# Fitting a helical minibinder to a C2 domain

How can a small protein cover exposed hydrocarbon while also satisfying the charges and backbone groups beside it? This site on a C2 domain-containing protein from flowering plants (Mesangiospermae) poses that problem, with leucine and prolines lying among lysine, arginine and glutamate.

Target sequence: MPQGTLQVLLISAKGLENTDCIKGMDPYVVLICRSQEQRSSVASGQGSEPKWNENFIFTITEGVTELILKIMDKDPIAHDFVGEATVPLKPLFLGGNIPPTAYRVVKEEKYKGEIKVALTFTPAQGGRSR

Starting binder: VEAYFSEAAMKEIHAALMQNKAEFERLKKLKGAKAEKAAKRAKNKYLIYKAPYDYVLKVYERQQQ

A model of the two together, with the target as the first chain:
């Protein structure tokens, strides 16, 4: 299994649906890589087409195969779950980078929009020539 | 800035995608509410894995020219 550093550029989403919400959304993203979690800023007032353009760094250890992007809608009482995107990492590990690519956001097997990220993987550099 | 995919890497990525496709096609032939839900889940998984594959294939084809 590869080890190294995953850099995620969280770009934007579009077509997000939250059928439990009458007003526009305040979306944010919880990025989950195995046991690591990081949270984006809240795209306040941006509704179904939020833009973040934020970078996140994860340490990749053995057994990591997917990055999970959990989209939430901020609510003063309880945040709503909008949907989840799964980003498979094997093409990244084998190719080094994936350009901005849209991934399906799904809730209860239903399409809820898409989320765009770009990925870079830097293998652990174990002291061989550089 | 464009990725590079070796023949071995391409084979691995292609095999994984085809495995997900085959699982979806197997499940969609089955009847019943449980099978329909499983097929929908498998379709979503196949499409998720397909998204980066279109880029991978394009890059690999360019490498062969």
């Amino acid at each position: 299994m590869p080890q190294g550093t995953l850099q995620v550029l969280l770009i934007s989403a579009k077509g997000l649906e939250n059928t439990d919400c009458i007003k526009g959304m305040d979306p944010y993203v919880v990025l989950i890589c195995r046991s690591q979690e990081q949270r984006s800023s809240v795209a306040s007032g941006q509704g179904s087409e939020p833009k973040w353009n934020e970078n996140f760094i994860f340490t990749i250890t053995e057994g990591v195969t997917e990055l999970i992007l959990k989209i939430m809608d901020k609510d003063p009482i309880a945040h709503d779950f909008v949907g989840e995107a799964t980003v498979p990492l094997k093409p990244l590990f084998l190719g080094g980078n994936i350009p901005p690519t849209a991934y399906r956001v799904v809730k209860e097997e239903k399409y809820k929009g898409e989320i765009k990220v770009a990925l870079t993987f830097t293998p652990a550099q174990g002291g061989r020539s550089r | 800035v464009e990725a590079y995919f070796s023949e071995a890497a391409m084979k691995e990525i292609h095999a994984a995608l085809m495995q997900n496709k085959a699982e979806f096609e197997r499940l969609k032939k089955l009847k019943g509410a449980k099978a329909e839900k499983a097929a929908k889940r498998a379709k979503n998984k196949y499409l998720i894995y397909k998204a980066p594959y279109d880029y991978v294939l394009k890059v690999y084809e360019r490498q062969q020219q």

All structures and changes in binding described here are computed, not measured. Each mutant is compared with its template, the best design so far. Residues numbered up to 65 belong to the binder; every target residue mentioned has a higher number.

## The helices and the N-terminal loop

The first mutant changes lysine 40 to arginine and proline 52 to phenylalanine, both in helix 2. Lys40 touches the target's Glu109, and Pro52 rests against Pro88 and Pro91. In short, predicted binding is far worse. No reliable complex emerges, so crowding by phenylalanine is only a possibility.

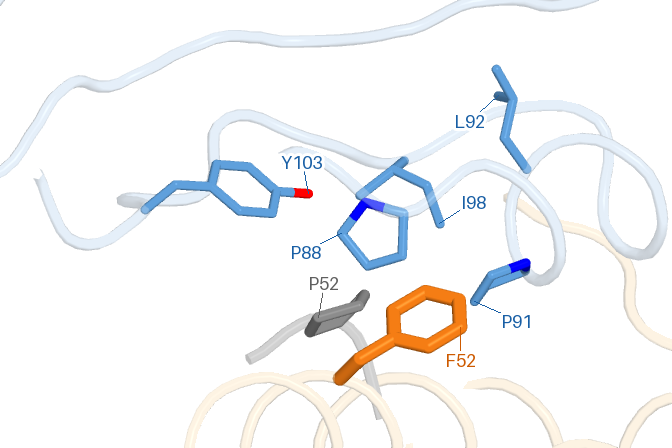
Proline 52 (gray) to phenylalanine (orange), overlaid on the template's pose, with target Pro88, Pro91, Ile98 and Tyr103 (blue). These views use one predicted model apiece and draw its polar contacts as dashes; a bond that most other predictions lack is treated as absent in the text.

Next come glutamate 12 to lysine, leucine 47 to tyrosine and alanine 51 to arginine. Glu12, in helix 1, grazes Lys90 and Leu94; in helix 2, Leu47 meets Arg104 and Ala51 meets Tyr103. Against the target, this mutant is predicted to perform far worse. Its placement is uncertain, but the added positive charges may repel Lys90 and Arg104.

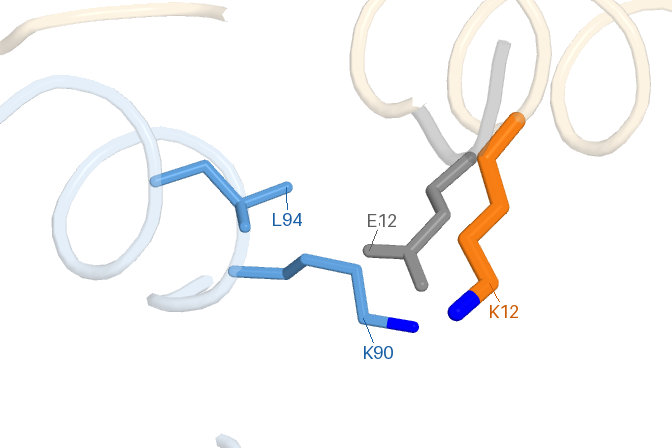
Glutamate 12 to lysine, overlaid on the template's pose, near target Lys90 and Leu94.

Another mutant combines glutamate 12 to tyrosine, isoleucine 48 to tyrosine and tyrosine 49 to arginine. Glu12 lies near Lys90, Ile48 covers Thr86 and Pro88, and Tyr49 brushes Pro88. Upon these mutations, the complex is expected to form far less readily. Without a dependable structure, the cause stays open.

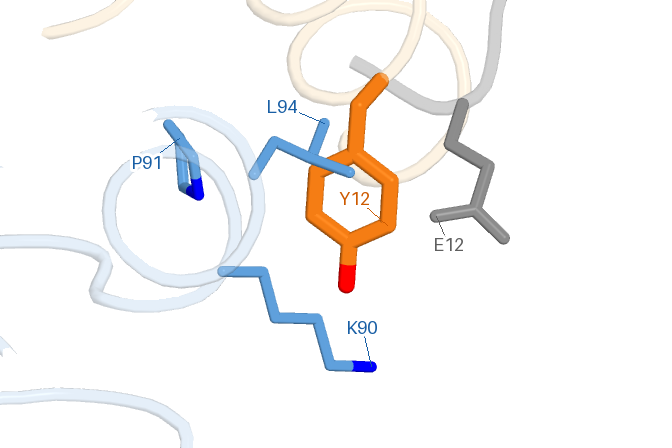
Glutamate 12 to tyrosine, near target Lys90, Pro91 and Leu94.

Valine 1 to asparagine accompanies tyrosine 55 to phenylalanine. Val1, in the N-terminal loop, hydrogen-bonds through its backbone to Asn97, while Tyr55, in helix 2, lies on Ile98 and Pro99. The modelled mutant associates less readily. Its contacts are too uncertain to implicate either mutation.

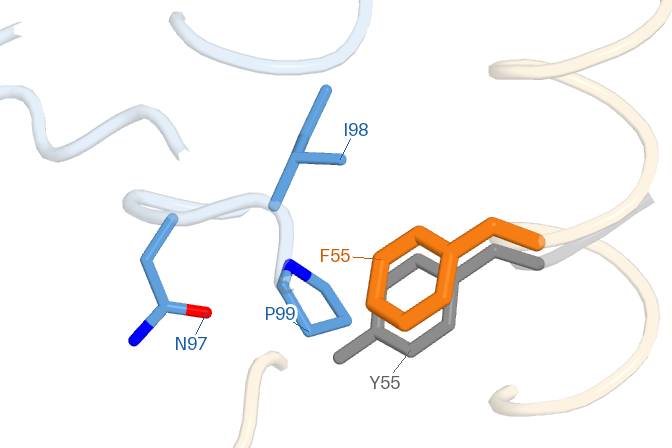
Tyrosine 55 to phenylalanine, beside target Asn97, Ile98 and Pro99.

Glutamate 2 to glutamine and tyrosine 4 to glutamine alter the loop, and alanine 9 to isoleucine alters helix 1. Glu2 has no steady partner, Tyr4 skims Leu94 and Gly95, and Ala9 touches Leu94. Once these mutations are in, predicted affinity is far lower. No trustworthy arrangement shows why.

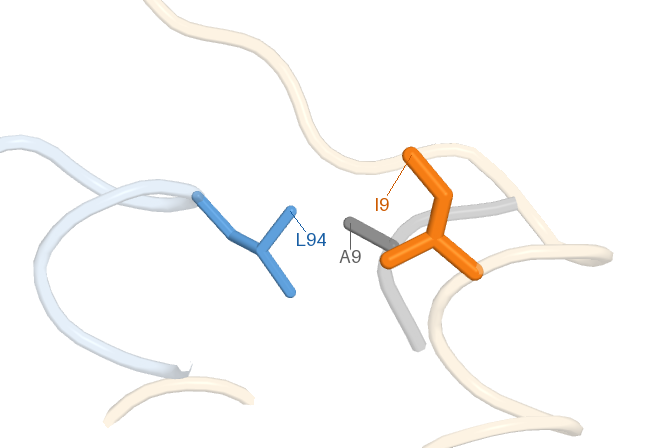
Alanine 9 to isoleucine, beside target Leu94.

Isoleucine 13 to tyrosine and leucine 47 to aspartate replace aliphatic side chains, the former resting on Pro91 and Leu94, the latter on Arg104. The prediction, briefly, is worse binding. The geometry is unresolved, though disrupted nonpolar packing is plausible.

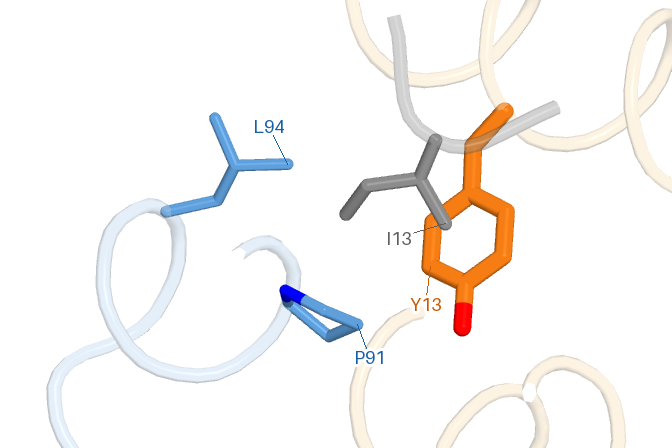
Isoleucine 13 to tyrosine, beside target Pro91 and Leu94.

## Around Leu94 and Glu109

Alanine 9 to valine and lysine 40 to tyrosine change residues touching Leu94 and Glu109, respectively. This mutant performs far worse than the template in the computation. It finds no convincing position; losing a positive charge near Glu109 may contribute.

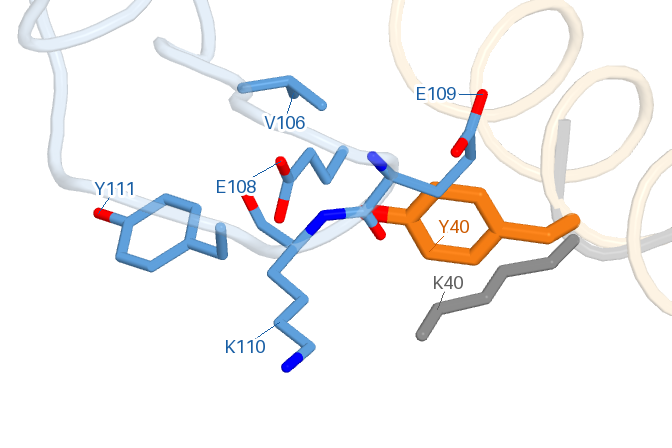
Lysine 40 to tyrosine, overlaid on the template's pose, near target Val106, Glu109 and Tyr111.

Glutamate 12 to alanine trims a side chain near Lys90, while arginine 41 to tyrosine replaces a salt-bridge partner of Glu109. With both, the predicted complex forms far less readily. New contacts cannot be assigned, but lost charge pairing is a reasonable suspect.

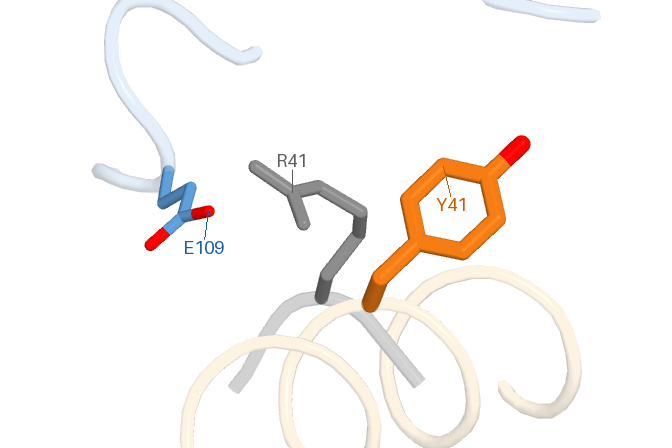
Arginine 41 to tyrosine, beside target Glu109.

Alanine 3 to glycine, isoleucine 13 to glutamine and lysine 40 to histidine come together. Ala3 contacts Gly95, Ile13 covers Pro91 and Leu94, and Lys40 meets Glu109. The mutant is expected to associate less readily. Its orientation is doubtful, though polar glutamine may suit that nonpolar patch poorly.

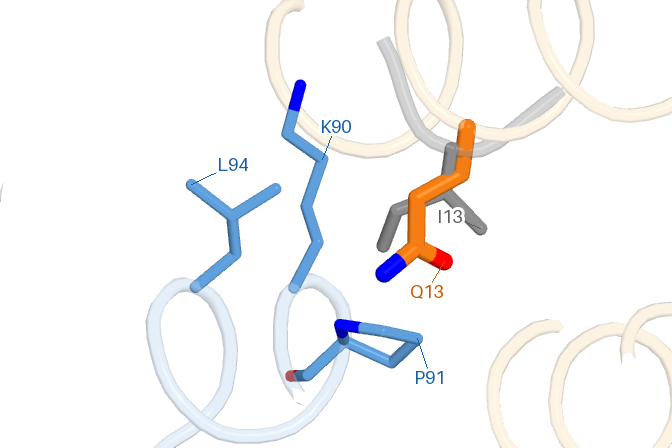
Isoleucine 13 to glutamine, overlaid on the template's pose, near target Lys90, Pro91 and Leu94.

## The target's strands and adjoining loops

Isoleucine 48 to asparagine and tyrosine 49 to histidine alter helix 2, where Ile48 lies against Thr86 and Pro88, and Tyr49 just reaches Pro88. Against the target, predicted performance is far better, and this mutant becomes the template.

Asn48 hydrogen-bonds to the backbone of Thr86 and Arg104 and nestles against Tyr103 and Arg104, while His49 settles on Pro88. Elsewhere, Pro52 exchanges Pro91 for Tyr103, Glu12 gains packing with Leu94, and Lys37 reaches Glu109. The amide probably satisfies backbone groups as isoleucine cannot, although the two mutations' contributions are inseparable.

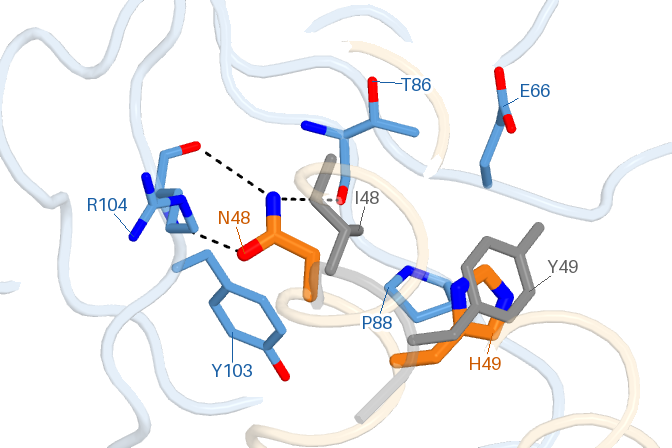
Isoleucine 48 to asparagine and tyrosine 49 to histidine, with target Thr86, Pro88, Tyr103 and Arg104.

Phenylalanine 5 to tryptophan is paired with asparagine 44 to serine. Phe5, in the loop, covers Leu94 and Gly95. Asn44, in helix 2, touches Val106 and hydrogen-bonds to Arg104 and the Glu109 backbone. With both mutations in place, computed affinity is far lower. Trp5 adds contacts with Asn97, Ile98 and the Pro91 backbone, but Ser44 scarcely reaches Arg104 or Val106. The lost hydrogen bonds may outweigh the larger ring's coverage.

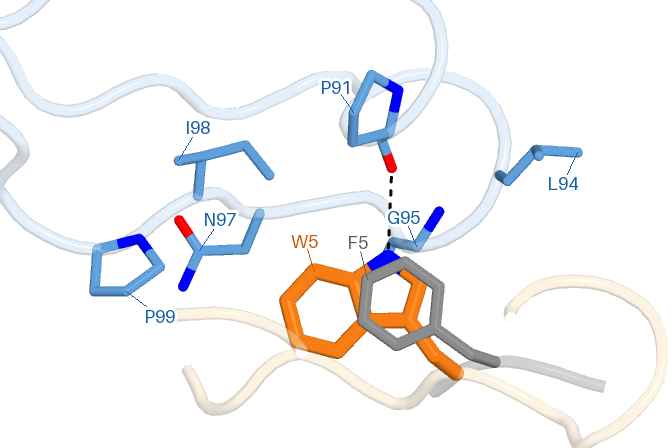
Phenylalanine 5 to tryptophan, among target Pro91, Leu94, Gly95, Asn97 and Ile98.

The next mutant carries alanine 16 to glutamate, lysine 40 to arginine and tyrosine 55 to glutamate. Ala16, in helix 1, grazes Lys90; Lys40 meets Glu109, and Tyr55 meets Pro99. In short, predicted binding is better, and all three mutations enter the template. Glu16 lies against Lys90, Arg40 retains Glu109, and Glu55 spans Pro99 and Thr101, although Asn48 loses its bond to Thr86. Complementary charge near Lys90 may supply part of the gain.

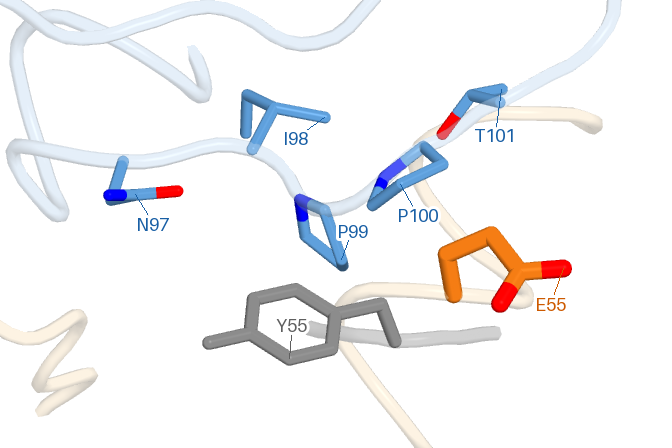
Tyrosine 55 to glutamate, near target Ile98, Pro99 and Thr101.

Alanine 9 to isoleucine returns, with lysine 37 to serine and asparagine 44 to glutamate. Ala9 now only brushes Leu94, Lys37 touches Glu109, and Asn44 links Arg104 with the Glu109 backbone. Upon mutation, the modelled complex forms about as readily, so the template stays. Ile9 presses on Leu94, Ser37 hydrogen-bonds to Glu109, and Glu44 makes a salt bridge with Arg104. Losses may offset these gains, including the backbone bond from Tyr4 to Gly95 and the salt bridge from Glu12 to Lys90.

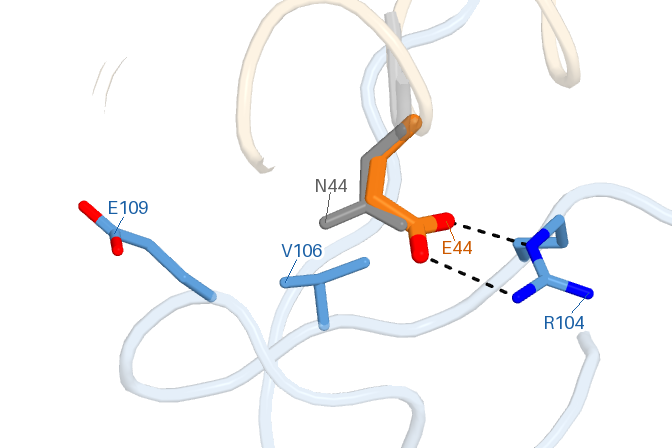
Asparagine 44 to glutamate, with target Arg104, Val106 and Glu109.

Alanine 9 to phenylalanine, asparagine 44 to methionine and leucine 47 to glutamine alter the same light contact with Leu94 and two neighbours of Arg104. This mutant is predicted to associate far less readily. Phe9 reaches Pro91, Leu94 and Gly95, and Gln47 hydrogen-bonds to Arg104. Met44 touches Arg104, Val106 and Tyr111 but lacks asparagine's hydrogen bonds, a possible cost. Ile13 again leaves Leu94 and Tyr4 loses Gly95, suggesting that bulk at position 9 displaces its neighbours.

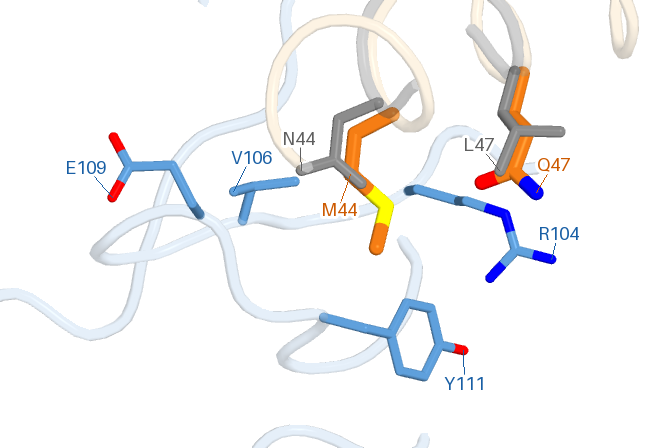
Asparagine 44 to methionine and leucine 47 to glutamine, with target Arg104, Val106, Glu109 and Tyr111.

## Helix 1 and Lys90

Glutamate 12 to tyrosine accompanies leucine 47 to tryptophan. Glu12 forms a salt bridge with Lys90 and touches Leu94, while Leu47 lies along Arg104. Once both rings are present, expected affinity is lower. Tyr12 keeps Leu94 and Trp47 keeps Arg104, but the salt bridge disappears, as does Glu16's contact with Lys90. Releasing that lysine plausibly contributes.

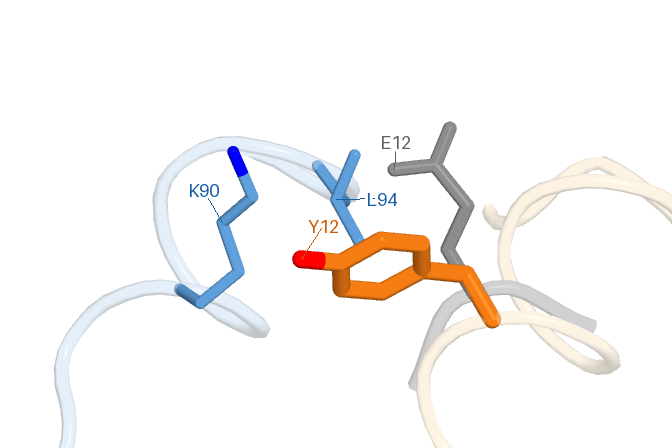
Glutamate 12 to tyrosine, beside target Lys90 and Leu94.

Alanine 3 to glycine and glutamate 16 to aspartate shorten residues that touch Asn97 and Lys90, respectively. The prediction is better binding, and both mutations are kept. Gly3 only skims Gly95 and Asn97, whereas Asp16 forms a salt bridge with Lys90, against which Glu12 now also packs. The shorter acid may position its charge better, though glycine could contribute too.

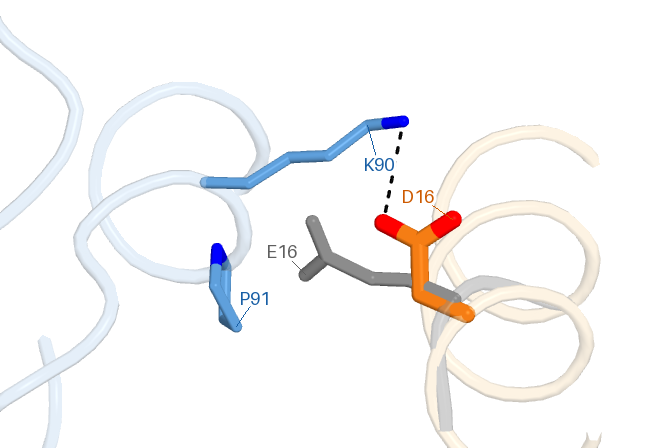
Glutamate 16 to aspartate, beside target Lys90 and Pro91.

## The whole interface

The best design carries Gly3, Asp16, Arg40, Asn48, His49 and Glu55. Its interface is modelled with confidence, and its predicted binding is far better than the starting binder's.

Final sequence: VEGYFSEAAMKEIHADLMQNKAEFERLKKLKGAKAEKAARRAKNKYLNHKAPYDEVLKVYERQQQ

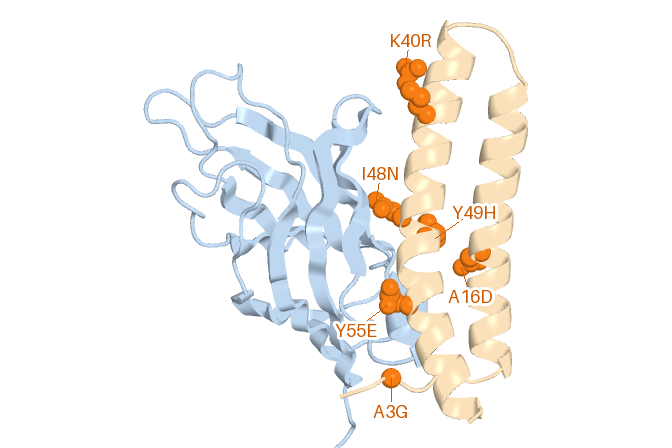
The final complex, with the target pale blue, the binder pale orange and side chains differing from the start as orange spheres.

The predictions favor nonpolar cover for the target's Pro91, Leu94 and Gly95, supplied by binder Phe5, Ile13 and a small Ala9. Along the strands, they favor asparagines at 44 and 48 that hydrogen-bond to the target's backbone, supported by packing from Leu47, His49 and Pro52, with Glu55 reaching Pro99 and Thr101. They also favor acids at 12 and 16 facing Lys90, and basic residues at 37, 40 and 41 near Glu109.

They disfavor designs that remove hydrogen bonding at 44, replace the acid at 12 or the isoleucine at 13, or put large rings at 9, 47, 48 or 52. Because every mutant combines mutations, each of these positional preferences remains an inference.